# Side chain by side chain: a minibinder for a DUF6795 protein

The target is a DUF6795 domain-containing protein from a hydrothermal vent metagenome, possibly just one domain of it: MAQSYIKKISKISLWLISTLVLVSFSLEGASMSLFSTKTEVVLSSPLEGILTYEGQPLPNVKIERKLSWYDGEGEQTDFVVTDEKGYFNLPIIKKELKVSGYVRLVIVQEIFSQYKNENALIWVMAKKTKSKYSEIGGKPVNIHCDLAIEPWIYRNTTGTDGVTTRCKWDSIEKIDESK

The starting design was a 66-residue minibinder: DEAERSYRNVLLKRDIRKTARPINKKLDATLEDLESSGASEELVGAFAAFAMAYKMTVGNILALPN

A model of the two together, with the target as the first chain:
Amino acid sequence: MAQSYIKKISKISLWLISTLVLVSFSLEGASMSLFSTKTEVVLSSPLEGILTYEGQPLPNVKIERKLSWYDGEGEQTDFVVTDEKGYFNLPIIKKELKVSGYVRLVIVQEIFSQYKNENALIWVMAKKTKSKYSEIGGKPVNIHCDLAIEPWIYRNTTGTDGVTTRCKWDSIEKIDESK
Amino acid sequence: DEAERSYRNVLLKRDIRKTARPINKKLDATLEDLESSGASEELVGAFAAFAMAYKMTVGNILALPN
Repeated sequence: MAQSYIKKISKISLWLISTLVLVSFSLEGASMSLFSTKTEVVLSSPLEGILTYEGQPLPNVKIERKLSWYDGEGEQTDFVVTDEKGYFNLPIIKKELKVSGYVRLVIVQEIFSQYKNENALIWVMAKKTKSKYSEIGGKPVNIHCDLAIEPWIYRNTTGTDGVTTRCKWDSIEKIDESK
Repeated sequence: DEAERSYRNVLLKRDIRKTARPINKKLDATLEDLESSGASEELVGAFAAFAMAYKMTVGNILALPN
């Protein structure tokens, strides 16, 4: 690279300073209501499937979901228990949050099962979008989560976020954003 | 390796959020105190801009790839 790092750093500093100055002028002329605009946020899309160990259904296993999000400093926890066939259904969780156009939305999703007194990872990611089924770019079809496999990471081709999971799915069904 | 690193980074972001929480609360409380005590519009505005820039910076950090 022929340019000096000092020159590149100076350009970045100018962008940062300009941004702070523009924000300062906007805040002086505008009320804090720009930071209090409420919008509906899907904190966690529905997640349903079959829980197994080496392919064998795991009945009566607690699956705990912990959600935490930035701005507003919210946290929420819930759980479900697998049925006799290992089926589980974590319902959608939605909330009206104050989401500004200037502070990034980040929702940490932590879903773990308790099996033989161990917390086993099922699904961990940082969701950066507010819409339903945007975690992996659509609705996963026929989810199977096996506690005997090593966690792996899925990244959709249109996003930068990945999910670390023990789940696999047959396909991803695209959804209409109008829904 | 990659999956483990991504998982650790998500948990570190959770920890960063927990660190930022008391600071965010202090900034909000200070701004409220300034407004209620009759501080000048210039002082209130300058502090609000600082508080907003801080919150934006934390949000940008949390939004970095895992």

The site lay mostly on the target's strands and neighboring loops, though the starting binder could not be placed there reliably. All structures and binding effects here were computed, not measured in a lab. Each mutant was built on, and compared with, the best design so far, which we'll call the baseline. Every swap was in the binder.

## 1. Alanine 3 to phenylalanine

Swapping alanine 3 to phenylalanine yielded a looser predicted binder. This put a bulky ring in the first helix, but neither version docked convincingly, so contacts could not explain the drop.

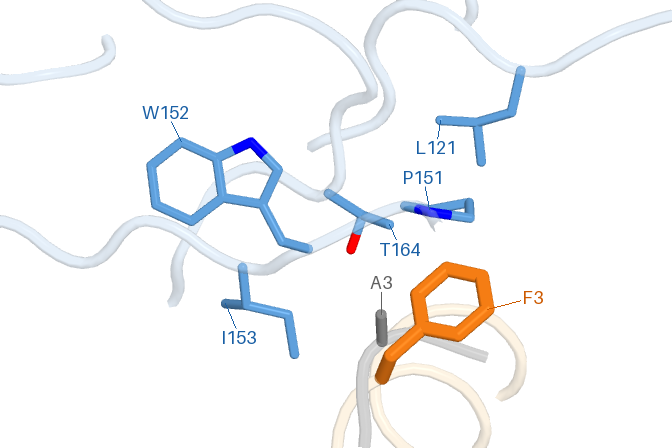
Alanine 3 (old side chain, gray) to phenylalanine (new, orange), with target residues including Trp152, Ile153 and Thr164 in blue. Only one of the repeated predictions is pictured each time, with dashes for its possible hydrogen bonds; the text goes by what most predictions agree on, which may be fewer bonds.

## 2. Alanine 63 to glutamate

With alanine 63 changed to glutamate, predicted binding appeared diminished. The second helix gained a longer, charged side chain, but the binder's placement remained too uncertain to say why that hurt.

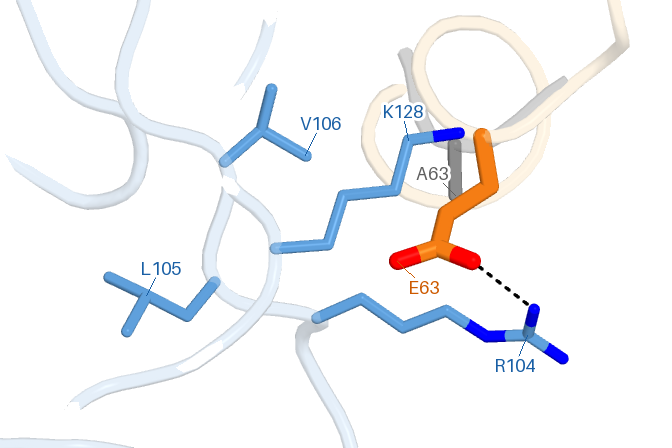
Alanine 63 to glutamate, with the target's Arg104, Val106 and Lys128.

## 3. Glutamate 2 to phenylalanine, arginine 17 to lysine

When glutamate 2 went to phenylalanine and arginine 17 to lysine, predicted affinity held. These first-helix swaps still produced no trustworthy docking, and the starting design remained the baseline.

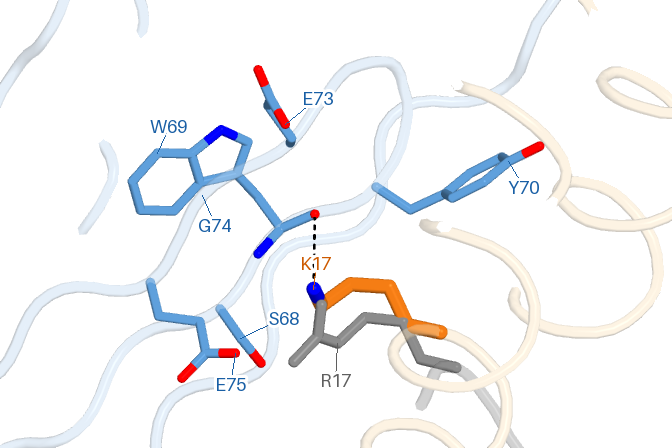
Arginine 17 to lysine, with the target's Ser68, Trp69, Tyr70 and Glu75.

## 4. Serine 6 to histidine, asparagine 60 to aspartate

The mutant with serine 6 to histidine and asparagine 60 to aspartate was predicted to bind far more avidly, and became the baseline. A defined interface now emerged. On the first helix, His6 nestled against the target's Ile153 and Val163 and hydrogen-bonded to Thr164 and the Gly162 backbone. On the second, Asp60 formed a salt bridge with the target's Arg104. Both were plausible anchors, but arriving together, neither could claim the credit.

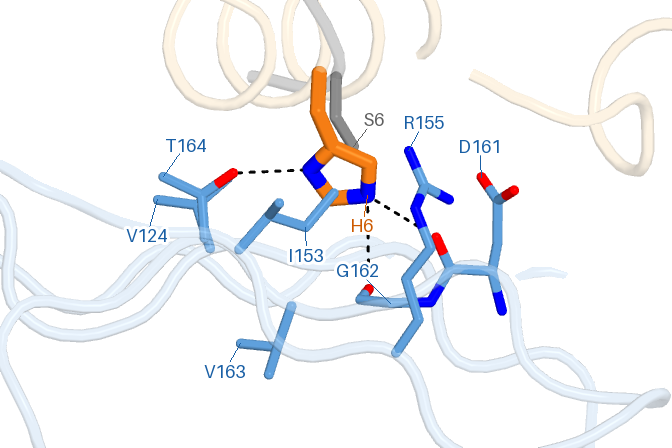
Serine 6 to histidine, with the target's Ile153, Gly162, Val163 and Thr164.

## 5. Glutamate 35 to asparagine

Swapping glutamate 35 to asparagine yielded a binder predicted to match the baseline. Glu35, on the first helix, had only grazed the target's Ser31, and asparagine made no lasting contact. The position seemed too peripheral to matter much, and the baseline stayed.

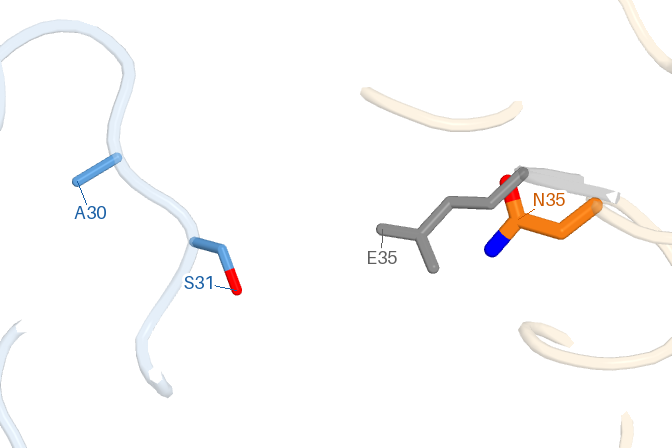
Glutamate 35 to asparagine, with the target's Ala30 and Ser31.

## 6. Methionine 52 to lysine

With methionine 52 changed to lysine, modelled binding appeared unaffected. This second-helix residue went from resting on the target's Met32 to resting on its Tyr102. Lysine's long hydrocarbon stem may have supplied comparable packing. The swap was not kept.

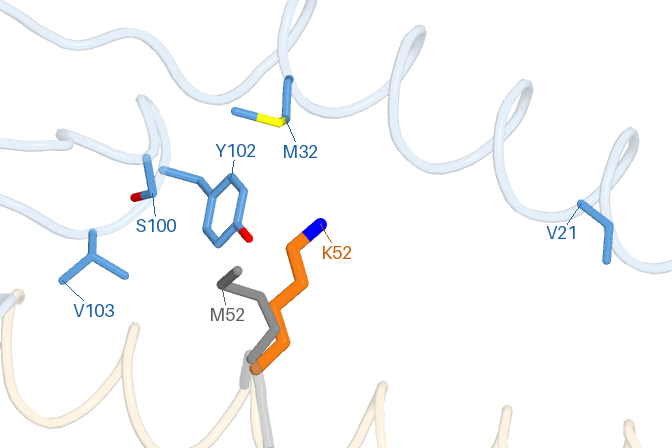
Methionine 52 to lysine, with the target's Met32 and Tyr102.

## 7. Leucine 62 to phenylalanine

When leucine 62 went to phenylalanine, predicted affinity fell. Leu62, late in the second helix, had sat against the target's Tyr70 and Val106, whereas the ring merely brushed Val106. The binder shifted, making new contacts but losing hydrogen bonds to the target's Tyr70 and Glu73. This hydrophobic patch apparently cared about shape.

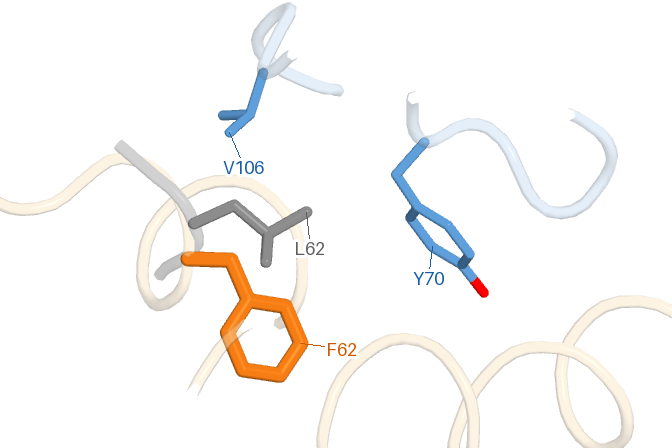
Leucine 62 to phenylalanine, with the target's Tyr70 and Val106.

## 8. Leucine 64 to proline

The leucine 64 to proline mutant was expected to bind less avidly than the baseline. Leu64, in the binder's tail, had no persistent contact, and proline only skimmed the target's Lys128. Next door, the binder's Ala63 traded its backbone hydrogen bond with Lys128 for one with the target's Arg104. Proline's rigid ring may have bent the tail unfavorably.

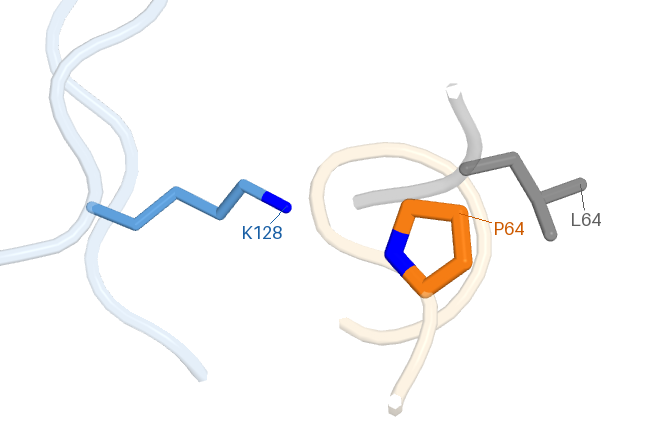
Leucine 64 to proline, with the target's Lys128.

## 9. Histidine 6 to glutamate

Swapping histidine 6 to glutamate yielded a far looser predicted binder. Glutamate kept the contacts with the target's Ile153 and Gly162 and added a salt bridge to Arg155, but lost Val163 and the hydrogen bond to Thr164. The binder's Ala3 also lost its backbone bond to Thr164. A charge pair seemed a poor substitute for a ring that both packed and hydrogen-bonded.

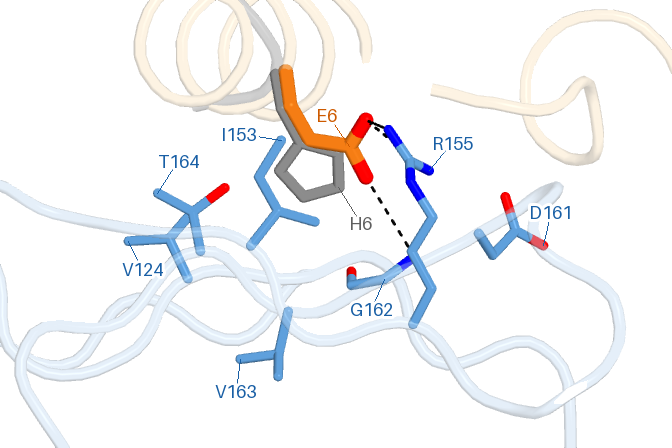
Histidine 6 to glutamate, with the target's Ile153, Arg155, Val163 and Thr164.

## 10. Asparagine 66 to aspartate

With asparagine 66 changed to aspartate, predicted binding appeared enhanced, and this mutant became the baseline. The binder's last residue had been hydrogen-bonded to the target's Asp161. As aspartate, it formed a salt bridge with the target's Lys128 and a backbone hydrogen bond with Thr160, while the binder's Leu64 also bonded to Lys128. Securing the tail probably outweighed the repulsion from nearby Asp161.

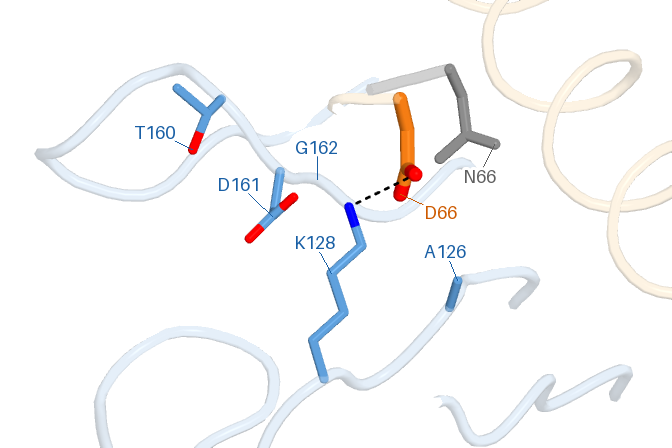
Asparagine 66 to aspartate, with the target's Lys128, Thr160 and Asp161.

## 11. Arginine 21 to histidine, asparagine 24 to valine

When arginine 21 went to histidine and asparagine 24 to valine, predicted affinity fell steeply. Both sat on the first helix. Like arginine, His21 hardly reached the target's Gly72 and Glu73. Val24 leaned on the target's Tyr70 but could not replace asparagine's hydrogen bond to it, and the binder's Lys55 lost its backbone bond there too. Those losses, or less positive charge beside an acidic loop, might explain the drop; neither swap was tested alone.

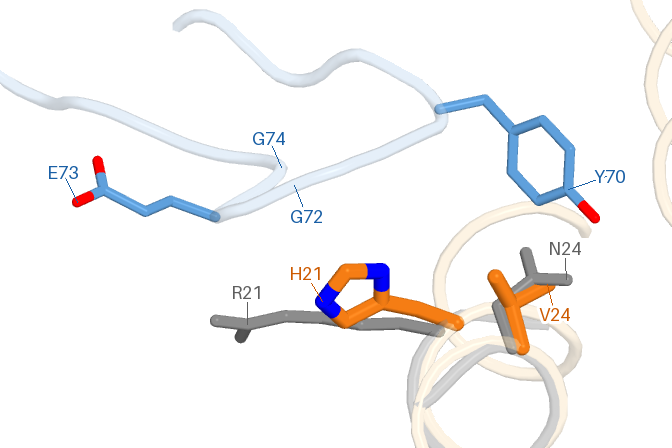
Arginine 21 to histidine and asparagine 24 to valine, with the target's Tyr70, Gly72 and Glu73 and the old binder overlaid on the new pose.

## 12. Alanine 63 to methionine

The alanine 63 to methionine mutant was predicted to bind less avidly than the baseline. Alanine had touched the target's Arg104 and made a backbone hydrogen bond to Lys128. Methionine kept both and added packing against Val106 and Lys128, yet the binder shifted. Its extra bulk may have nudged the helix out of a better fit.

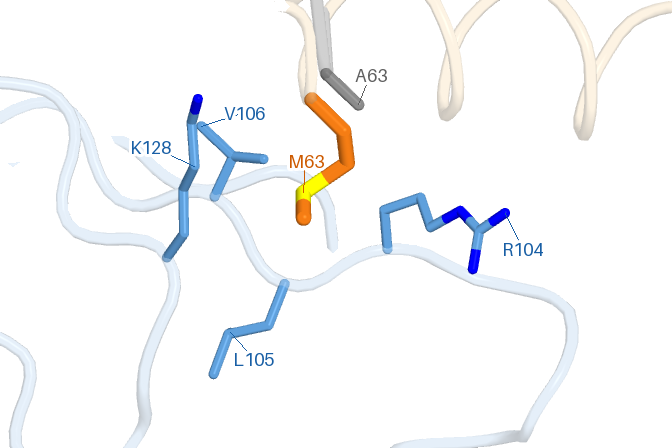
Alanine 63 to methionine, with the target's Arg104, Val106 and Lys128 and the old binder overlaid on the new pose.

## 13. Arginine 17 to valine

Swapping arginine 17 to valine yielded a tighter predicted binder and a new baseline. Valine gave up a salt bridge to the target's Glu75 and a hydrogen bond to the Gly72 backbone, but still lay against Ser68, Trp69 and Tyr70. The binder's Ala20 now met Tyr70, and its Arg21 hydrogen-bonded to the target's Gly74 backbone. A compact hydrophobic side chain probably let this stretch of helix settle closer.

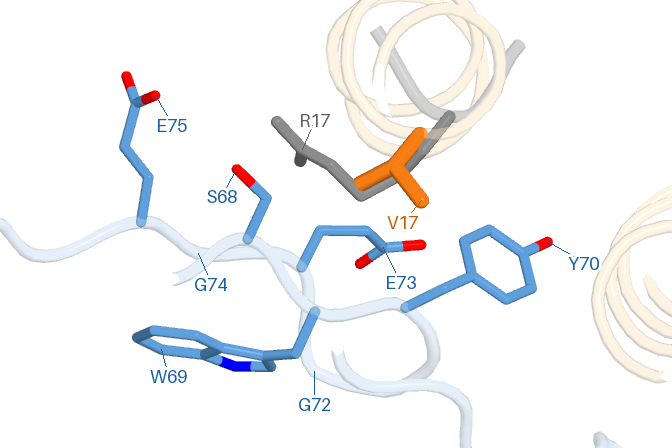
Arginine 17 to valine, with the target's Ser68, Trp69, Tyr70 and Glu75.

## 14. Lysine 55 to glutamate

With lysine 55 changed to glutamate, predicted binding appeared greatly diminished. This second-helix residue lost its backbone hydrogen bond to the target's Tyr70 and simply rested on Tyr70 and Val103. The binder's Asn24 also let go of the target's Glu73. Placing negative charge near that acidic loop was a likely cause.

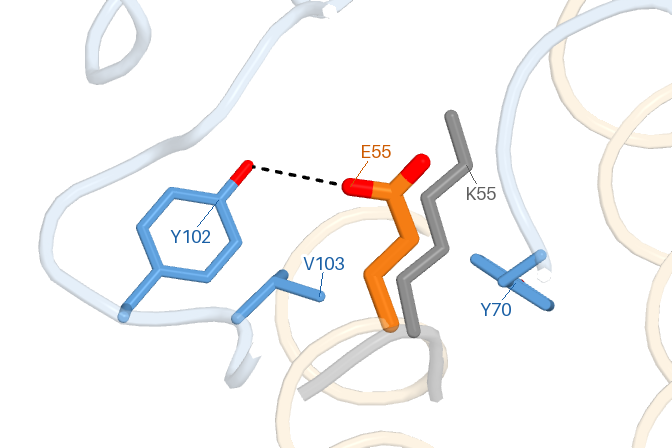
Lysine 55 to glutamate, with the target's Tyr70, Tyr102 and Val103 and the old binder overlaid on the new pose.

## 15. Leucine 62 to serine, alanine 63 to arginine

When leucine 62 went to serine and alanine 63 to arginine, predicted affinity fell sharply. Ser62 lost the target's Tyr70 and scarcely reached Val106. Arg63 added packing and hydrogen bonds to the target's Leu105 and Lys128 backbones, but brought positive charge beside Arg104 and Lys128. Either swap could have hurt, since serine offered little hydrophobic surface and larger residues at 63 had already fared poorly.

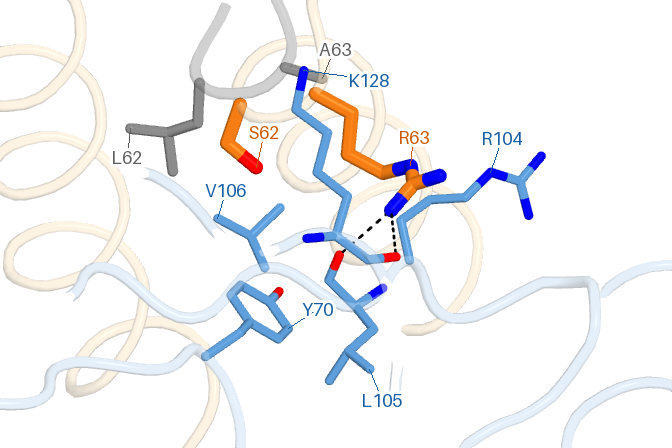
Leucine 62 to serine and alanine 63 to arginine, with the target's Tyr70, Arg104, Val106 and Lys128.

## 16. Lysine 55 to arginine, aspartate 66 to glutamate

The mutant with lysine 55 to arginine and aspartate 66 to glutamate was expected to bind about as well as the baseline, which stayed. Both swaps preserved charge. Arg55 kept the backbone bond to the target's Tyr70 and added salt bridges to Asp71 and Glu73, while Glu66 still paired with the target's Lys128. The binder's Val17 and Ala63 lost contacts, perhaps offsetting any gain.

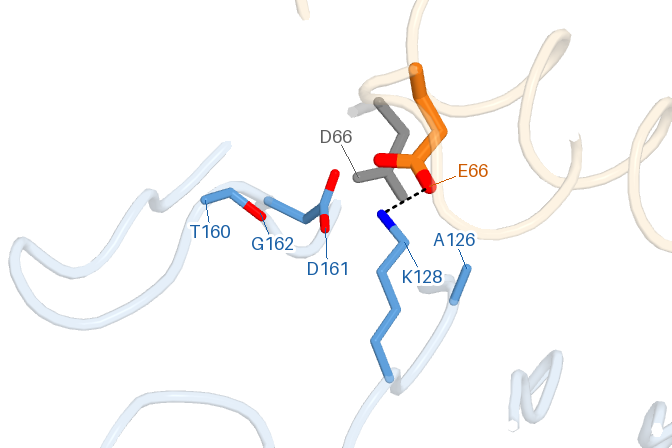
Aspartate 66 to glutamate, with the target's Lys128, Thr160 and Asp161.

## 17. Histidine 6 to threonine

Swapping histidine 6 to threonine yielded a looser predicted binder. Threonine reached only the target's Ile153, abandoning the packing and hydrogen bonds along Gly162 to Thr164. The binder's Asp66 also lost its salt bridge to the target's Lys128. Threonine was presumably too short to span histidine's niche.

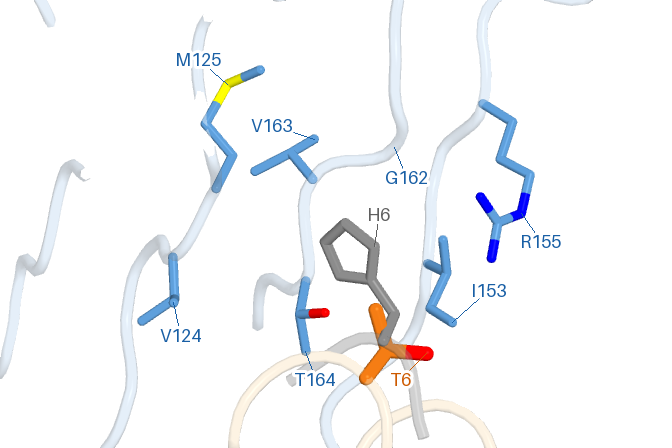
Histidine 6 to threonine, with the target's Ile153, Gly162, Val163 and Thr164.

## 18. Tyrosine 7 to phenylalanine

With tyrosine 7 changed to phenylalanine, modelled binding appeared unaffected, and the baseline stood. Either ring on the first helix lay against the target's Phe112, Leu121, Val124 and Thr164, suggesting that the hydroxyl added little on this largely hydrophobic patch.

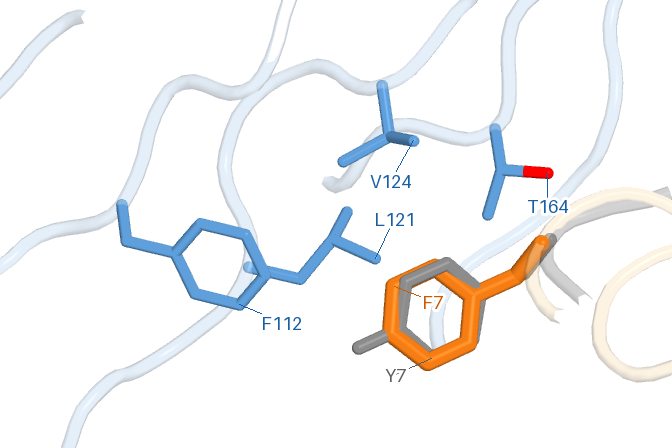
Tyrosine 7 to phenylalanine, with the target's Phe112, Leu121, Val124 and Thr164.

## What the target wants

The best design was mutant 13, carrying serine 6 to histidine, arginine 17 to valine, asparagine 60 to aspartate and asparagine 66 to aspartate. It docked confidently and was predicted to bind far better than the start.

Its sequence: DEAERHYRNVLLKRDIVKTARPINKKLDATLEDLESSGASEELVGAFAAFAMAYKMTVGDILALPD

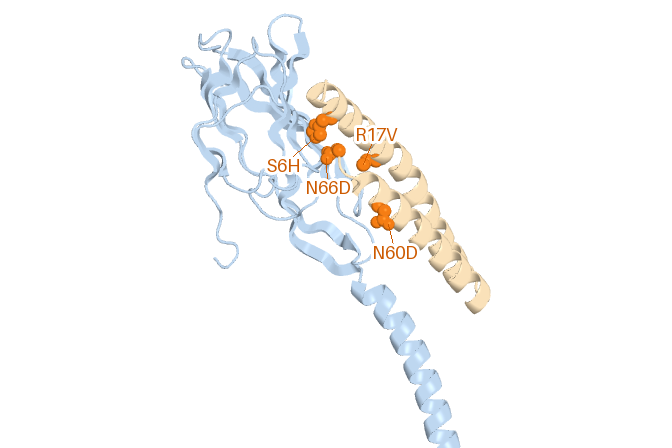
The final complex, with the target pale blue, the binder pale orange and side chains that differ from the start as orange spheres.

On the binder's first helix, the predictions favored histidine at 6, packing and hydrogen-bonding around the target's Ile153 and Gly162 to Thr164. They accepted either tyrosine or phenylalanine at 7 and preferred compact valine to arginine at 17, beside the target's Trp69 and Tyr70. Arg21 and Asn24 were best left as a pair facing the target's acidic loop.

On the second helix and tail, they favored a positive residue at 55 near that loop, leucine at 62 against the target's Tyr70 and Val106, and small alanine at 63. Acidic residues suited the target's basic ones: 66 paired with Lys128, and 60, though never tested alone, with Arg104. Positions 35 and 52 tolerated the swaps tried.

The models argued against replacing His6 or Leu62, negative charge at 55, bulk at 63 and proline at 64. Extra contacts alone were a poor guide: this target's predicted preference was for side chains whose size and charge preserved the fit of both helices.